# A nanobody against a MarR family regulator

The target is a MarR family winged helix-turn-helix transcriptional regulator from Flaviflexus equikiangi.

Target sequence: MDTHNESLNVEATDIAELLERIEGLRRILSAGSSKRHAEIRLMRLFADQRPRTLRQVAEQVGVDQSTANRQVNSALDNGLLSREREAAGLPYLFVITDDGLSLYERYVDYMTARYRAGLEALGMNRAQFEQLMRTFVAALDSDPHAQE

Starting nanobody, numbered sequentially along the chain: QVQLQESGGGLVQAGGSLRLSCAASGRTSRIYAMGWFRQAPGKEREFVATIKRRGGKTYYTDSVKGRFTISRDNAKNTVYLQMNSLKPDDTAVYYCAARRGVGLSLSNPDEYDYWGQGTQVTVSS

All structures and binding effects here are computed, not measured.

## CDR1 and the target's Q49 loop

Binding with R30S is predicted to hold. The binder's R30 rests against the target's Q49 and hydrogen bonds to it through both backbone and side chain. Serine keeps only the backbone bond, suggesting that the arginine side chain adds little. The starting design remains the current lead.

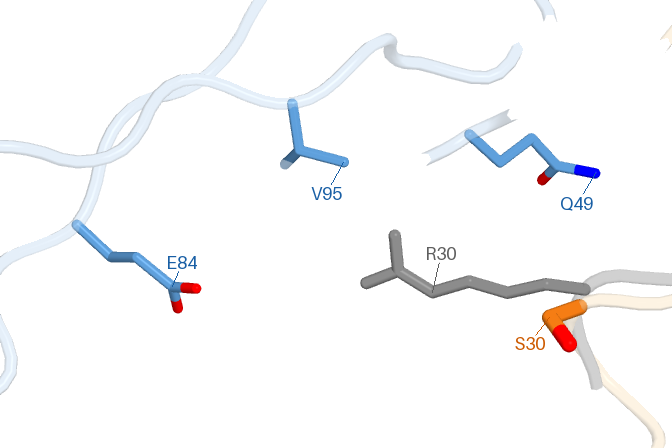
R30S near target residues Q49, E84 and V95, with the old side chain gray, the new one orange and the target blue. The close-ups each come from a single predicted structure, whose polar contacts are dashed; the description keeps to bonds found in a majority of the models.

## CDR3 and the contacts around it

After V102W/L104I, predicted binding is far worse than that of the current lead. The binder's V102 pairs backbones with the target's A47 and nestles against its Y104 and E105, while the binder's L104 leans on V108. The mutant has no reliable pose. Tryptophan may be too bulky here, though it is not tested alone.

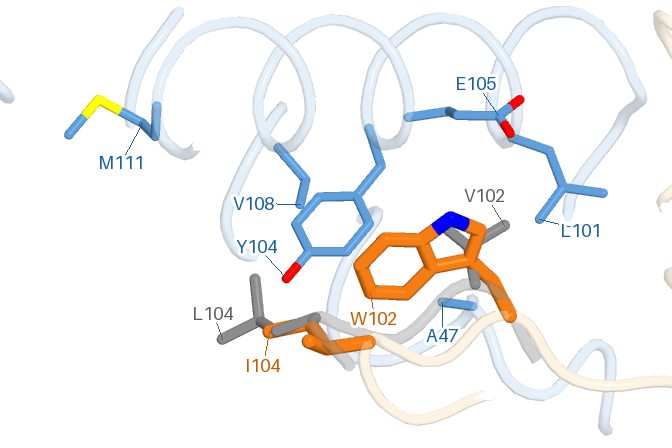
V102W/L104I beside target residues A47, Y104, E105 and V108.

Given R30K/K52V/R100M, the model expects sharply diminished binding. In the current lead, K52 forms salt bridges with the target's E105 and D109, R100 hydrogen bonds to D48 and Q49, and R30 holds Q49. No convincing complex emerges. Losing the positive charge that faces two acidic residues is one plausible cause.

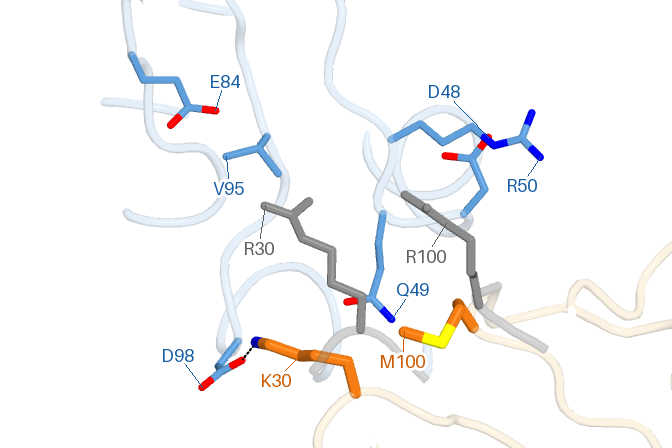
R100M and R30K with target residues D48, Q49 and R50.

Next is L106P, which is predicted to bind more loosely than the current lead. Neither residue touches the target consistently, so contacts do not explain this. Proline may restrict the shape of CDR3.

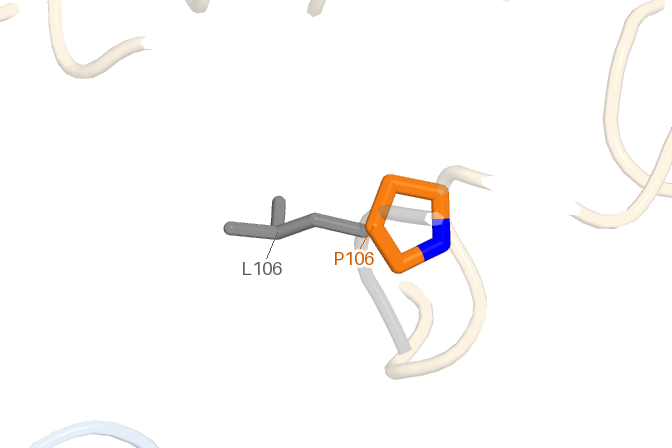
L106P, with no target residue close enough to draw.

## CDR1 and CDR3 between Q49 and E105

The Y32T/D113Y mutant loses predicted affinity. The binder's Y32 lies against the target's E105 and hydrogen bonds to it, whereas the shorter threonine only grazes Q49 and L101. Position 113 goes from no steady contact to brushing the target's R50. The pose shifts and R100 loses its bond to the D48 backbone, so the cost may be spread across several contacts.

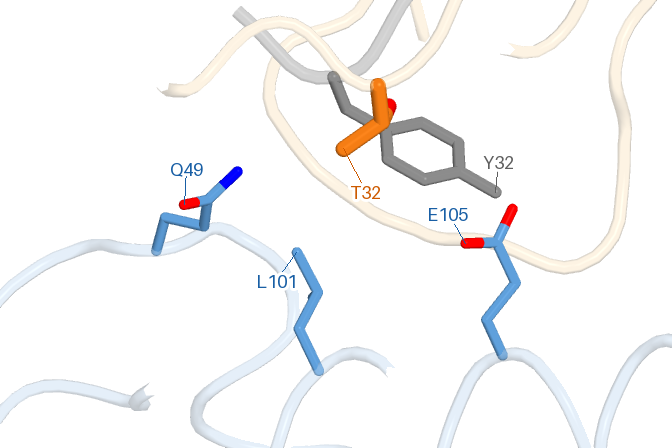
Y32T among target residues Q49, L101 and E105.

Modeled next is Y32N/G101D, which appears to impair binding severely and yields no dependable pose. Asparagine lacks the reach of Y32 toward E105. The binder's G101 skims the target's A47 and D48, where an aspartate could bring both crowding and charge repulsion.

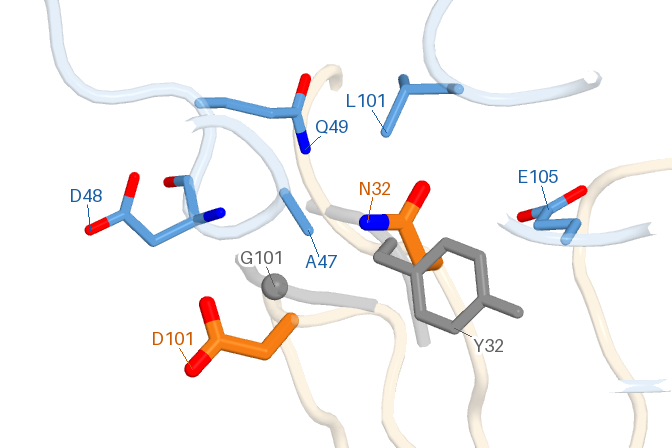
Y32N/G101D near target residues A47, D48, Q49 and E105.

Binding with R30H/Y32H/L104I is expected to hold, and the current lead stays. H30 keeps only the backbone bond to Q49, H32 loses the hydrogen bond to E105, and I104 trades packing on V108 for light touches on the target's Y104, V108 and T112. The Y32 bond therefore seems dispensable in this combination. Tolerance of isoleucine also points toward tryptophan as the trouble in V102W/L104I.

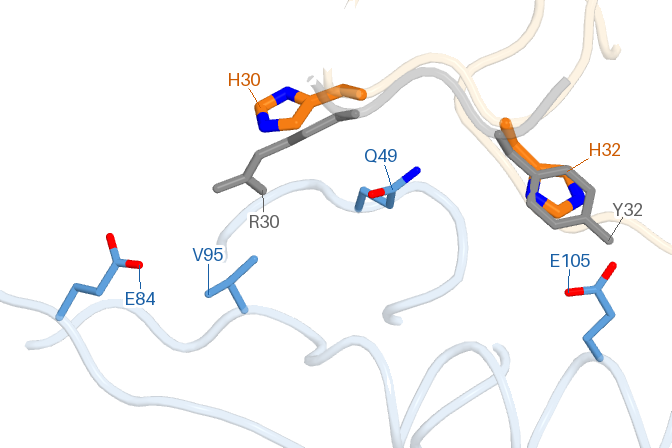
R30H and Y32H with target residues Q49 and E105.

After G101P, predicted binding is far worse than that of the current lead, with no credible pose. Glycine only brushes A47 and D48, but its neighbors on both sides make backbone hydrogen bonds to the target. A rigid proline may prevent the conformation those bonds need.

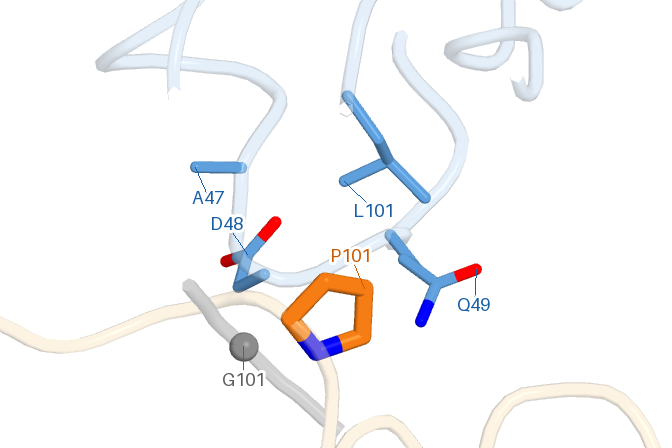
G101P laid onto the earlier design's pose, near target residues A47, D48, Q49 and L101.

Given R30K alone, the model expects improved binding, and this mutant becomes the current lead. Lysine keeps the backbone bond and the packing on Q49 but gives up arginine's side-chain hydrogen bond. The contacts do not explain the gain, though it suggests R30K was not the problem in R30K/K52V/R100M.

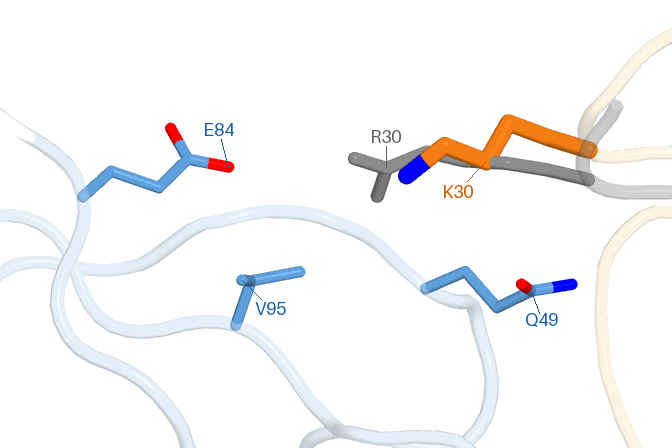
R30K beside target residues Q49, E84 and V95.

## The acidic helix and the neighboring loop

Then comes R100K/L104K, expected to be far looser than the current lead and without a trustworthy pose. R100 hydrogen bonds to the D48 and Q49 backbones and rests on the target's like-charged R50. Lysine keeps that charge with fewer hydrogen-bond donors. At binder position 104, it puts a charge against hydrophobic V108, likely a poor match.

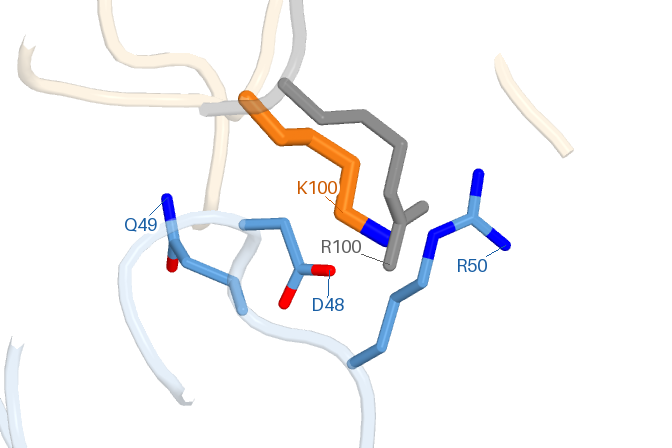
R100K with target residues D48, Q49 and R50.

The K52R mutant keeps its predicted affinity and is not carried forward. In this comparison, lysine and arginine each form a salt bridge with the target's D109, so either positive side chain seems to serve.

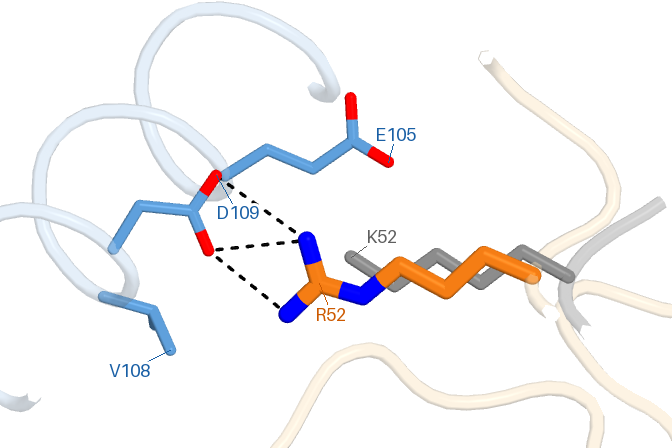
K52R facing target residues E105, V108 and D109.

Modeling L104F/L106V suggests enhanced binding, making it the current lead. Where L104 packs only on V108, phenylalanine spreads across the target's Y107, V108, M111 and T112. Position 106 still makes no steady contact. Covering more of this largely hydrophobic helical patch is the likely benefit, although a contribution from L106V cannot be excluded.

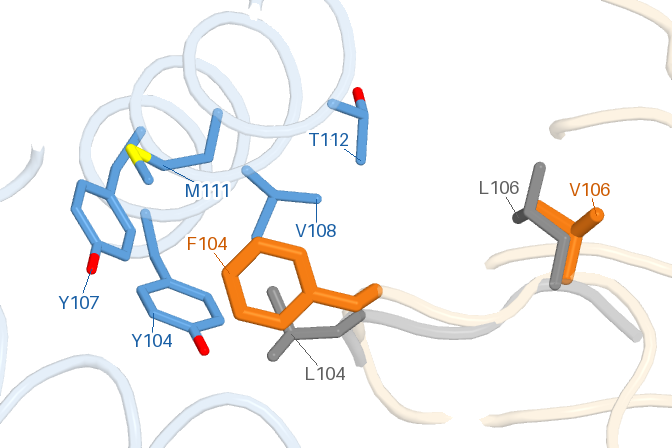
L104F/L106V with target residues Y104, Y107, V108, M111 and T112.

Binding with Y32I/G101A/G103D is predicted to worsen greatly, leaving no reliable complex. Isoleucine cannot reproduce the Y32 hydrogen bond to E105. Both CDR3 glycines lie close to the target, G101 by A47 and D48 and G103 by V108, so added side chains may crowd the interface or strain the loop.

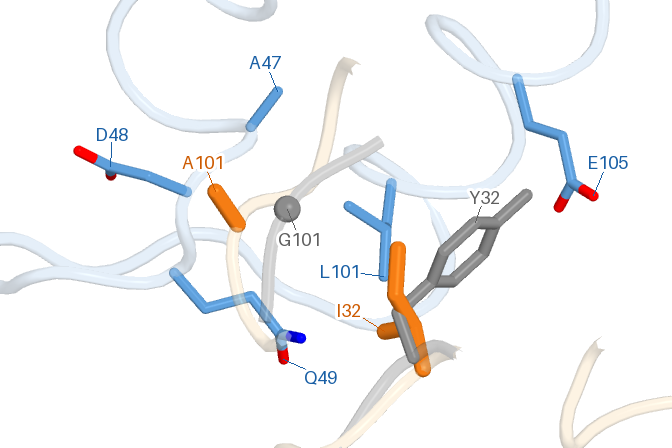
Y32I and G101A laid onto the earlier design's pose, near target residues A47, D48 and E105.

After K52R/G55T/R100N, predicted binding is better than that of the current lead, and all three replacements are kept. R52 maintains the salt bridges to E105 and D109 and adds packing on E105, which T55 now touches lightly. N100 keeps the backbone bond to Q49. It gives up arginine's side-chain bonds but removes a positive charge beside the target's R50.

Elsewhere, the binder's K57 gains a salt bridge to D109 and K30 gains a bond to the Q49 backbone, while D113 loses a salt bridge to R50. Relieved repulsion and better pairing with the acidic helix may both help. K52R alone was neutral on an earlier lead, and no single replacement can be credited.

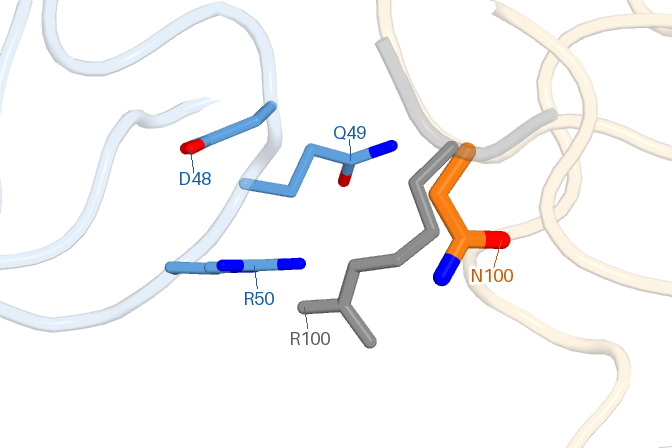
R100N beside target residues D48, Q49 and R50.

Given K30L/Y32R/G103Y, the model expects greatly diminished binding and finds no convincing pose. Leucine cannot make K30's side-chain bond to Q49, arginine replaces the ring lying on E105, and tyrosine adds bulk where glycine skims V108. Their separate effects are unknown.

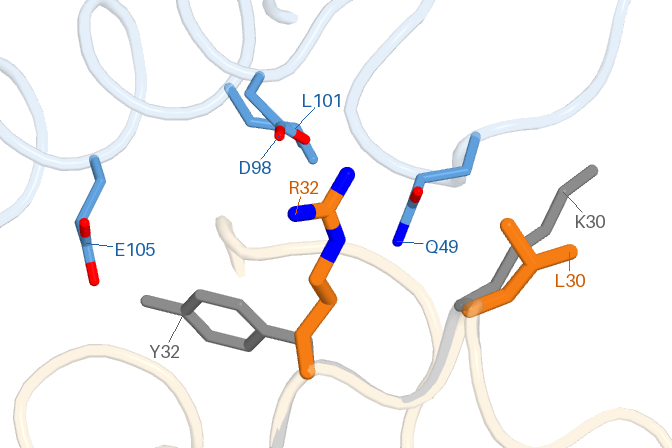
Y32R and K30L laid onto the earlier design's pose, near target residues Q49, L101 and E105.

## What this target wants

The best design carries R30K/K52R/G55T/R100N/L104F/L106V. It has a confidently modeled interface and is predicted to bind far better than the starting nanobody.

Final sequence: QVQLQESGGGLVQAGGSLRLSCAASGRTSKIYAMGWFRQAPGKEREFVATIRRRTGKTYYTDSVKGRFTISRDNAKNTVYLQMNSLKPDDTAVYYCAARNGVGFSVSNPDEYDYWGQGTQVTVSS

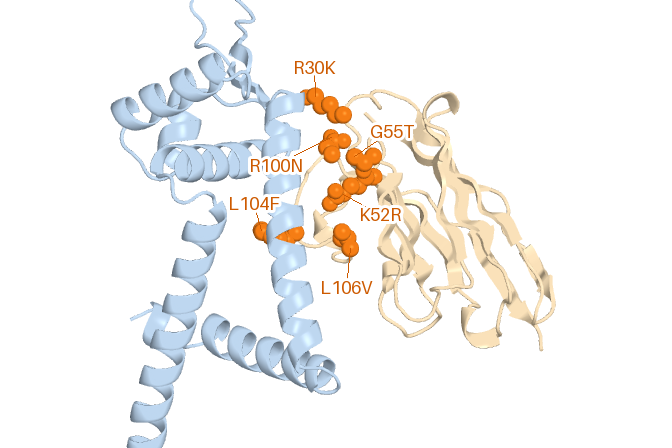
The final complex, with the target pale blue, the binder pale orange and side chains that differ from the start as orange spheres.

The predictions favor backbone hydrogen bonds from binder positions 30, 100 and 102 to the target's Q49 and A47. Lysine does best among the residues tried at 30, and neutral asparagine is accommodated at 100, next to the target's R50.

Along the helix, they favor positive side chains at binder positions 52, 54 and 57 facing E105 and D109, with Y32 also bonding to E105. A compact valine at 102 and an aromatic phenylalanine at 104 supply hydrophobic packing, the latter on the target's V108, M111 and T112.

The predictions argue against proline at binder positions 101 and 106. With less certainty, since these replacements came in groups, they also disfavor other replacements of G101 or G103, bulk at 102, charge at 104, loss of charge at 52 and loss of the aromatic ring at 32.